A tryptophan on one of the target's strands is the most distinctive residue of the site considered here, a surface that also includes several arginines, small polar side chains and hydrophobic helical residues. The target is an HNH nuclease domain-containing protein from Gammaproteobacteria, and the sequence shown may be a single domain of it.

Target sequence: MVVSILRLNKTGLPLSWLSREEAATLYVKEQVVWSLGDEQFRLHGGINRCGERSYLDVAPIIACDGSVRSHPFAPTLSNRFLFRRDGHRCMYCGFQFSDSQLTRDHIIPKVQGGADCWNNVVAACQRCNHHKGGRTPEQASMELLAVPFEPNLFEFMYLANRQILGDQMEYLQSRFSGQRIWEAA

The starting design is a 90-residue minibinder: GEEIVEVLGYAFSLRPNPKSKDSFILEPAKGNKKAELLKVLLEPEFKVKNEEDVDDFVAEISLRLTPEEQKEFKKELKKAFRKARRERRR

Backbone model:
Amino acid sequence: MVVSILRLNKTGLPLSWLSREEAATLYVKEQVVWSLGDEQFRLHGGINRCGERSYLDVAPIIACDGSVRSHPFAPTLSNRFLFRRDGHRCMYCGFQFSDSQLTRDHIIPKVQGGADCWNNVVAACQRCNHHKGGRTPEQASMELLAVPFEPNLFEFMYLANRQILGDQMEYLQSRFSGQRIWEAA
Amino acid sequence: GEEIVEVLGYAFSLRPNPKSKDSFILEPAKGNKKAELLKVLLEPEFKVKNEEDVDDFVAEISLRLTPEEQKEFKKELKKAFRKARRERRR
Repeated sequence: MVVSILRLNKTGLPLSWLSREEAATLYVKEQVVWSLGDEQFRLHGGINRCGERSYLDVAPIIACDGSVRSHPFAPTLSNRFLFRRDGHRCMYCGFQFSDSQLTRDHIIPKVQGGADCWNNVVAACQRCNHHKGGRTPEQASMELLAVPFEPNLFEFMYLANRQILGDQMEYLQSRFSGQRIWEAA
Repeated sequence: GEEIVEVLGYAFSLRPNPKSKDSFILEPAKGNKKAELLKVLLEPEFKVKNEEDVDDFVAEISLRLTPEEQKEFKKELKKAFRKARRERRR
């Protein structure tokens, strides 16, 4: 099981998910300025000449100095993230489906100039997407169950990791927009 | 069958899936630390079987890439899958 560490800048904004090795490097470089969470991991260092093994305890959430995002945050669209945003439900019929049974539906179809962006896409089952075709929901007499939205940074961190610890989820949820009820990790 | 795909210092092995005529296996190239790190982060495997999975794969690692780097990743991986598909059909 791979456990990721939530990396923040020193003011508490998420930057990335780190491997344990990456997080350990930041601790050794003394770049971790504060940390949160009780779900810590102990990493073992080398054995000294007295037979004693050094230890490094790594927090599930670490705030780091000297790191800045090189470009403004822009959440990358993917089907997995889209389907997770929409609770694995078709936004027209409301039933839940597997990722293989869902499609990316463009509310304003691409043939009508619709963009491939978070605010113009919803999860839809194959049947509803086919029925709608190259029409808007209004033109097809179909009703959306929820308004699409672009995830904020905290919501995107939730979407982008496959396994989120309880302490990490609690931290991220504090800054969710409230536009959707998100499933617990 | 194996082909090495290199982009932005990452190196991947791309080979035909022996159990599926129309799918491939993408793995970190041996010894490439950057690609091996992605495998650790994306347990179990990359789950990139064909060209249509490339956009989702790049999204999975997008926090590590600039928008321009994301475009380069997509371009190079899709090119590799197209080449591998042509060679498998020979």

All structures and outcomes described here are computed predictions, and none comes from an experiment. Each mutant carries one script-chosen substitution in the binder. It is built from, and compared with, the running best, which at first is the starting design.

## Mutant 1: S62H

S62H replaces a small hydroxyl side chain on the binder's second helix with an imidazole ring. The starting design cannot be placed reliably on the target, so S62 has no assignable partners at this stage.

The substitution is disfavored by the calculation and is dropped. The mutant has no dependable placement either, which leaves no contacts to explain the difference.

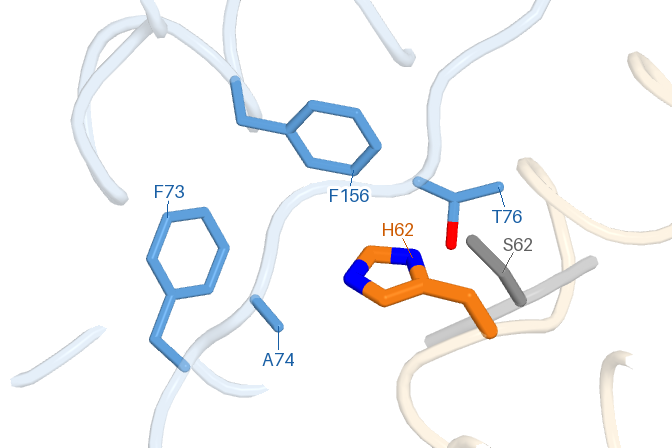
Binder substitution S62H, with the old side chain in gray, the new one in orange, and target residues F73, A74, T76 and F156 in blue. Only one of the repeated predictions is pictured each time, with dashes for its possible hydrogen bonds; the text follows the consensus of the predictions, so the two can differ.

## Mutant 2: L41Y

L41Y exchanges a leucine on the binder's first helix for a larger, aromatic side chain with a hydroxyl group. What L41 touches is unknown, since the position of the starting design is uncertain.

The modelled interface improves, and the mutant becomes the running best. The binder now has a defined position, in which Y41 lies against target W17 and hydrogen-bonds to its backbone, while the backbone of Y41 hydrogen-bonds to target R80. Tyrosine probably helps by combining a broad packing surface with a directional polar bond that a leucine side chain cannot make.

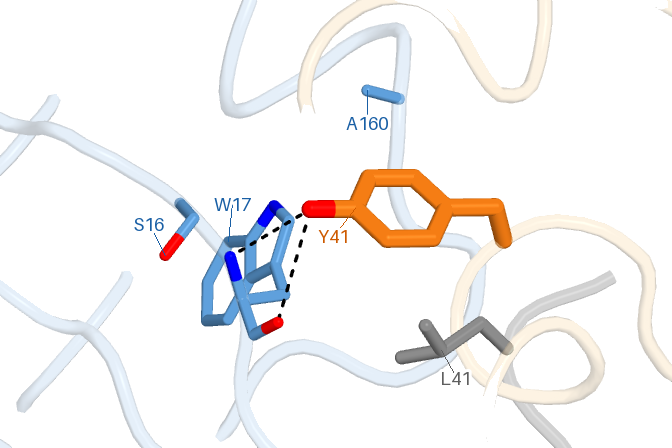
L41Y beside target S16, W17 and A160, with the old binder laid onto the new pose.

## Mutant 3: L37D

L37D puts a short acidic side chain one turn away from binder Y41. The leucine it replaces rests against target E22.

This substitution is predicted to boost binding by a large margin, and it is carried forward with L41Y. D37 hydrogen-bonds to target S19 and remains in contact with E22, although this brings like charges close together. The gain may come mainly from removing a hydrophobic side chain from polar surroundings. The bond to S19 could contribute, but this comparison does not show that it is needed.

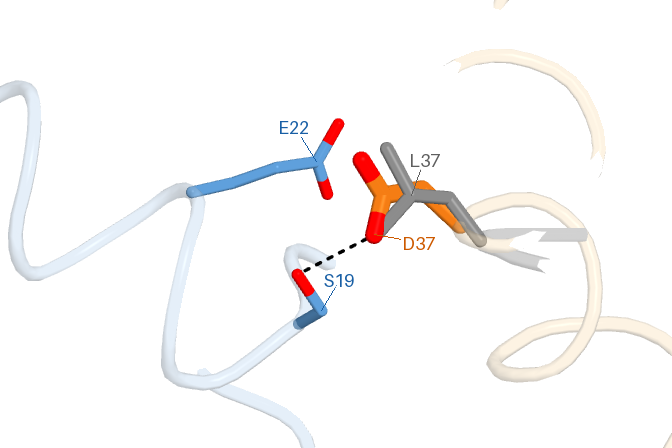
L37D with target residues S19 and E22.

## Mutant 4: K47E

K47E reverses a charge on the binder's fourth strand, where the lysine makes no persistent contact with the target.

The mutant outperforms the running best in silico and takes its place. E47 does not engage the target either, but binder E43 now settles against target R80. A more negative binder may suit this arginine-rich site, or the substitution may influence the loop holding E43. Direct contacts at position 47 do not account for the gain.

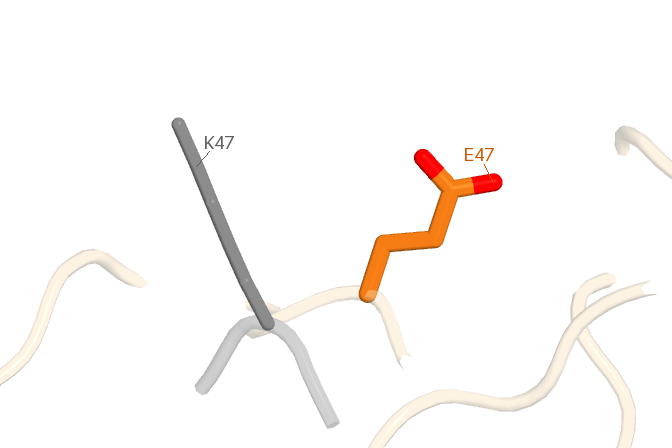
K47E, with no target residue near enough to be drawn.

## Mutant 5: E43D

E43D shortens an acidic side chain in a binder loop by one methylene group. In the running best, E43 leans on target R80.

The modelled interaction is essentially unchanged, so E43 stays. D43 contacts target R162 instead and forms a salt bridge with it. The loop appears to have both arginines within reach, and trading one for the other seems to bring no net benefit.

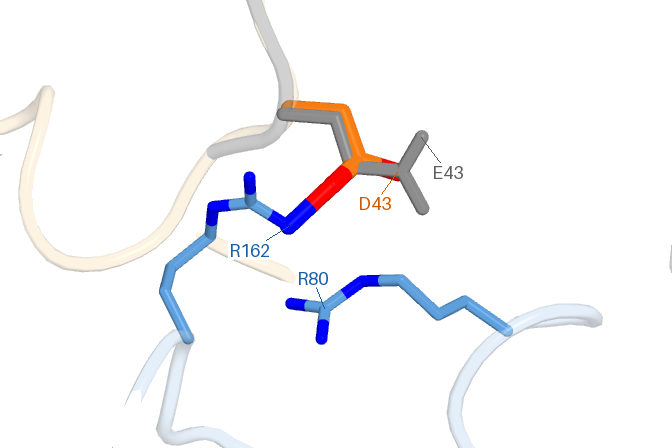
E43D with target arginines R80 and R162.

## Mutant 6: D56E

D56E lengthens an acidic side chain on the binder's second helix. D56 sits against target S78, hydrogen-bonds to the backbone of N79 and forms a salt bridge with R104.

The modelled interaction gets weaker, and D56 is retained. E56 keeps these interactions and adds packing against N79, but contacts elsewhere rearrange. The backbone bond of binder Y41 moves from target R80 to R162, binder E43 leaves R80, and binder A59 loses its backbone bond to target T76. Meanwhile binder E60 gains a salt bridge with R162, and binder Q70 a hydrogen bond to T76. The longer side chain probably keeps its partners only by nudging the binder into a less favorable fit.

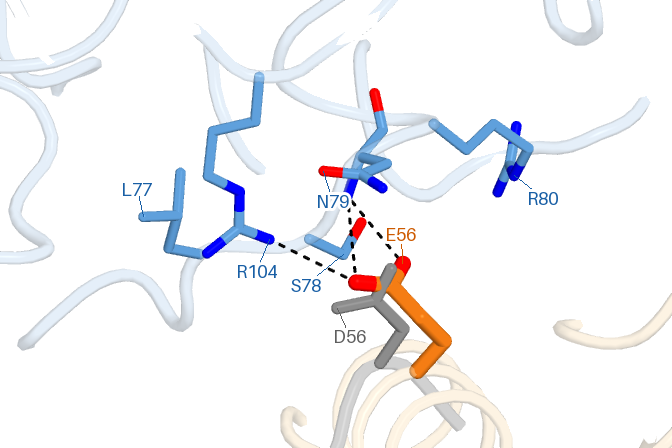
D56E among target residues L77, S78, N79, R80 and R104.

## Mutant 7: A29V

A29V adds a branched hydrophobic side chain to a binder loop, at an alanine with no lasting target contact.

The calculation has no clear preference, and the running best is unchanged. V29 likewise finds no partner on the target, so the extra bulk presumably lies too far from the interface to matter.

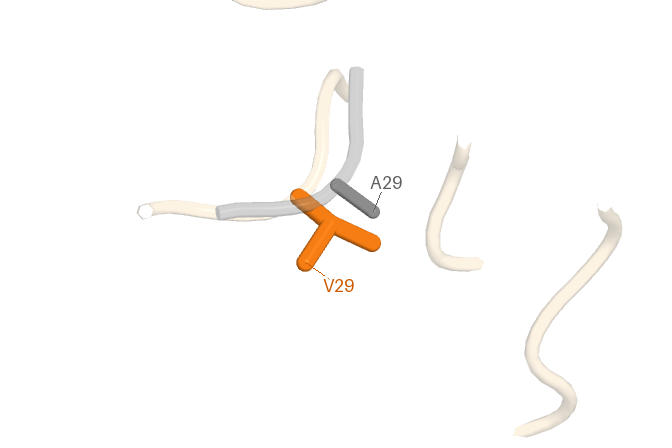
A29V, shown without target residues because none lies close enough.

## Mutant 8: D37K

D37K replaces an acid on the binder's first helix with a long basic side chain. D37 hydrogen-bonds to target S19 and lies against the similarly charged E22.

The mutant performs about as well as the running best in silico and is not adopted. K37 still touches E22, but both the S19 bond and the like-charge pairing are gone. These changes may offset each other. More simply, tolerance of either charge suggests that the earlier gain here comes from replacing leucine with something polar.

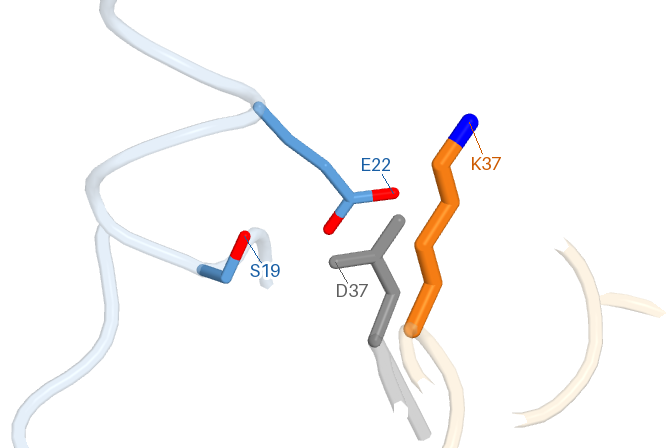
D37K next to target S19 and E22.

## Mutant 9: E43Y

E43Y introduces an uncharged aromatic side chain in place of the binder glutamate that rests on target R80.

Predicted binding stays about level, and E43 is kept. Y43 lies against both R80 and R162 of the target and hydrogen-bonds to the R162 backbone. These added contacts bring no evident advantage. With glutamate, aspartate and tyrosine all comparable, this looks like a permissive position.

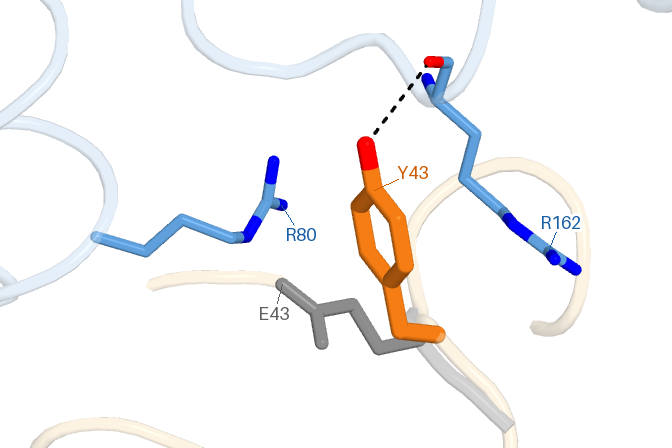
E43Y with target residues R80 and R162.

## Mutant 10: E69Q

E69Q removes a negative charge from the binder's third helix while roughly preserving side-chain size. E69 only grazes target R69.

The modelled interface neither improves nor deteriorates appreciably, and the substitution is set aside. Q69 has no consistent target contact, which suggests that the original glancing encounter contributes little, despite the opposite charges.

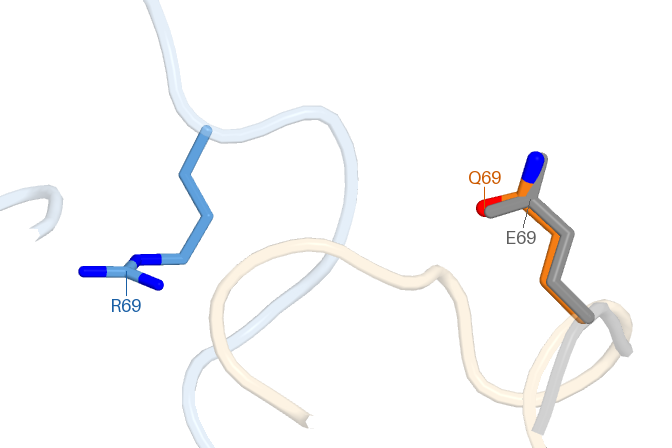
Binder substitution E69Q near target R69.

## Mutant 11: D56L

D56L swaps a binder carboxylate for a hydrophobic group of similar branched shape. The aspartate contacts target S78, the N79 backbone and R104.

The substitution is predicted to diminish binding sharply and is rejected. L56 merely brushes S78 and N79, with neither the hydrogen bond nor the salt bridge. Contacts elsewhere rearrange as they do with D56E, so the larger penalty here probably reflects the missing carboxylate. Together, these mutants suggest that both charge and length matter at position 56.

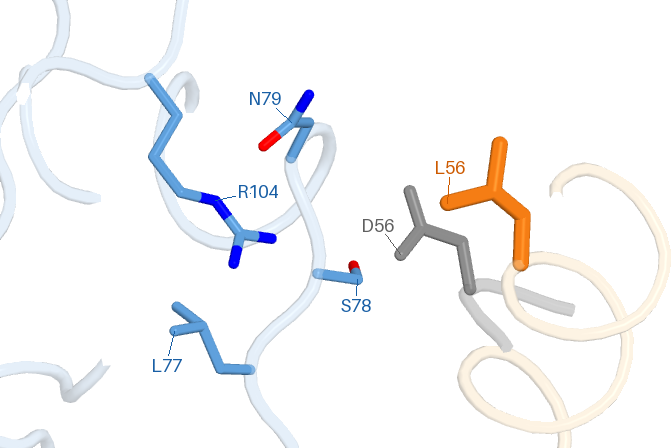
D56L with target residues L77, S78, N79 and R104.

## Mutant 12: T66D

T66D places an acid in the loop between the binder's second and third helices, where the threonine lies against target H71.

The result is neutral in silico, and T66 remains. D66 makes the same kind of contact with H71 and gains no salt bridge or hydrogen bond to the target. Either small polar side chain seems adequate here.

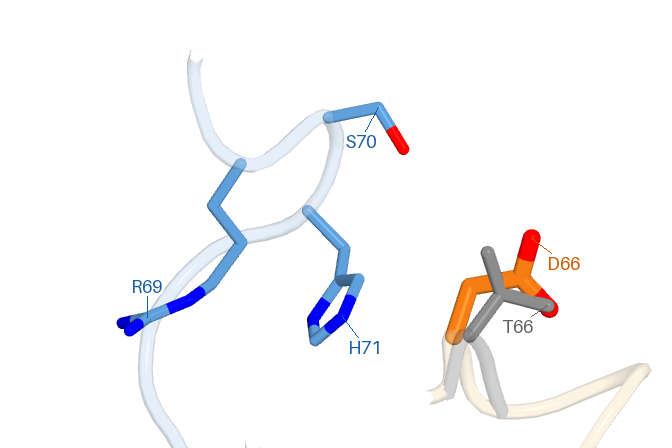
T66D beside target R69, S70 and H71.

## Mutant 13: L63K

L63K brings a flexible, positively charged side chain to the binder's second helix. L63 nestles against target F156 and M157.

The mutant is strongly disfavored by the calculation and is discarded. It can no longer be positioned on the target with confidence, so no contacts can be assigned to K63. The likely cause is the loss of a hydrophobic anchor: in the leucine's place, a charged amine would have to shed water with no compensating partner in F156 or M157.

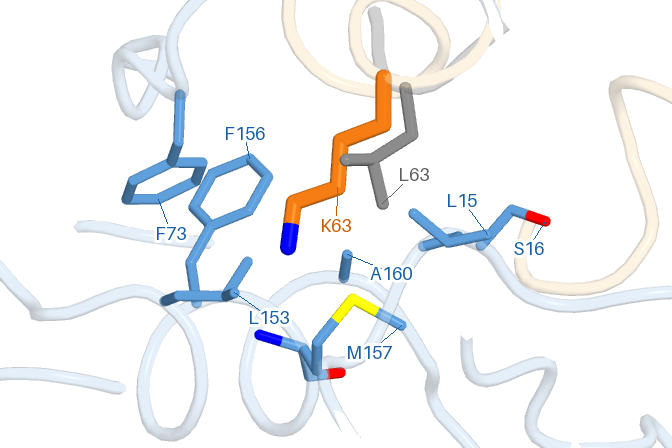
L63K laid onto the earlier design's pose, with target residues including L15, F73, L153, F156 and M157.

## Mutant 14: E60Y

E60Y substitutes a bulky aromatic ring for an acid on the binder's second helix. E60 hydrogen-bonds to target S78, forms a salt bridge with R80, and fits against both of these and F81.

The modelled interface deteriorates severely, so E60 is kept. Y60 contacts target R80, F81 and A160 and hydrogen-bonds to R84, but the S78 bond and the salt bridge disappear, and the binder shifts. Binder V40 gains a backbone-to-backbone bond with target W17 and contact with M157, and binder E52 bonds to target N79. Binder D37, however, loses its contacts with target S19 and E22. The ring probably cannot fit the original arrangement, and the new contacts seem a poor exchange for those of the carboxylate.

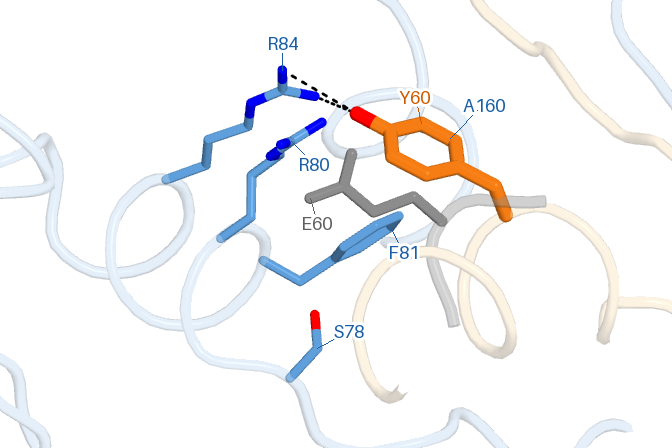
E60Y among target residues S78, R80, F81, R84 and A160.

## Mutant 15: D37S

D37S puts a small, neutral hydroxyl side chain in place of the binder aspartate that bonds to target S19 and abuts E22.

The calculation rates the two designs about equally, and D37 stays. S37 touches E22 and hydrogen-bonds to it rather than to S19. Acidic, basic and neutral polar residues thus fare alike where leucine does much worse, supporting the inference that polarity matters more here than any particular bond.

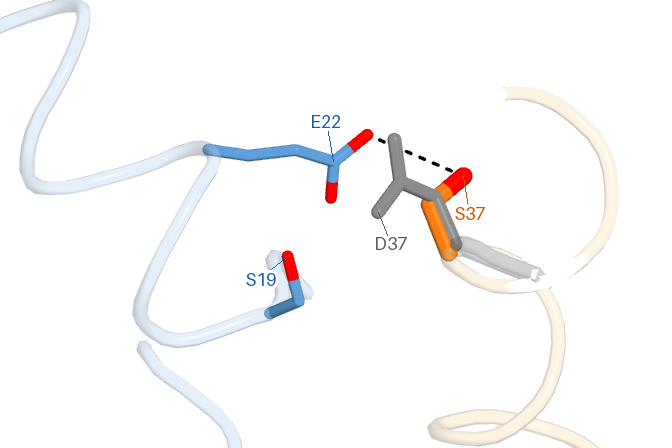
D37S with target S19 and E22.

## Mutant 16: R64Y

R64Y exchanges a basic side chain on the binder's second helix for an aromatic one. R64 hydrogen-bonds to the backbone of target W17 and forms a salt bridge with E22.

The mutant underperforms in silico and is not carried forward. Y64 preserves the W17 bond, touches and hydrogen-bonds to E22, and bonds through its backbone to target R69. Binder Y41 also gains contact with target A160. These additions apparently do not make up for the salt bridge, suggesting that a positive charge is the better partner for E22 from this position.

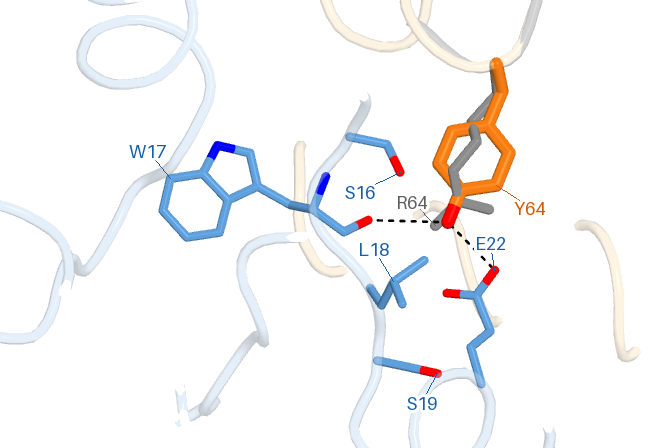
R64Y alongside target S16, W17, L18, S19 and E22.

## The best design

The best design overall combines L37D, L41Y and K47E. It far outperforms the starting design in silico, and its interface is predicted with confidence.

Final sequence: GEEIVEVLGYAFSLRPNPKSKDSFILEPAKGNKKAEDLKVYLEPEFEVKNEEDVDDFVAEISLRLTPEEQKEFKKELKKAFRKARRERRR

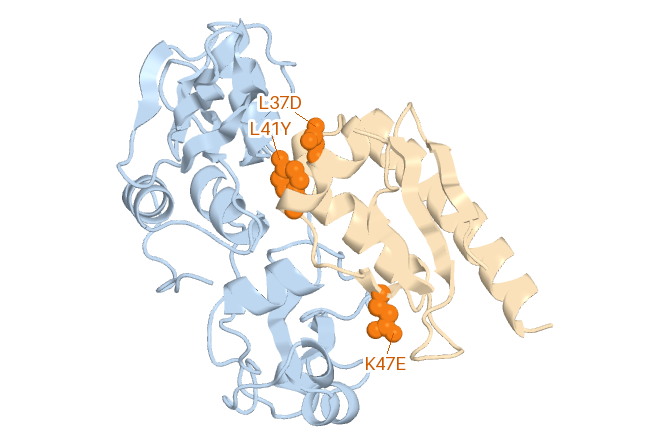
The whole final complex, with the target in pale blue, the binder in pale orange, and the side chains changed by L37D, L41Y and K47E as orange spheres.

## What the target wants from a binder

The predictions favor a second helix that joins a hydrophobic anchor to well-placed charges. Binder L63 covers target F156 and M157, D56 reaches target R104 and the N79 backbone, E60 engages target S78 and R80, and R64 links target E22 with the W17 backbone. In the final model, binder S62 and the A59 backbone also hydrogen-bond to target T76.

On the first helix, the calculation favors tyrosine at position 41 against target W17, which binder V40 also touches, and a polar residue at 37, where aspartate, lysine and serine are comparable. Glutamate is preferred to lysine at 47, apparently through an indirect effect. Binder positions 29, 43, 66 and 69 tolerate the substitutions tried.

The predictions argue against leucine at 37 or 41, a longer or nonpolar side chain at 56, tyrosine in place of the charges at 60 and 64, and lysine at 63. Histidine at 62 is also disfavored, though it is tested only in a design with no reliable placement. Above all, they favor keeping the hydrophobic anchor and the salt bridges of the second helix over trading them for other contacts.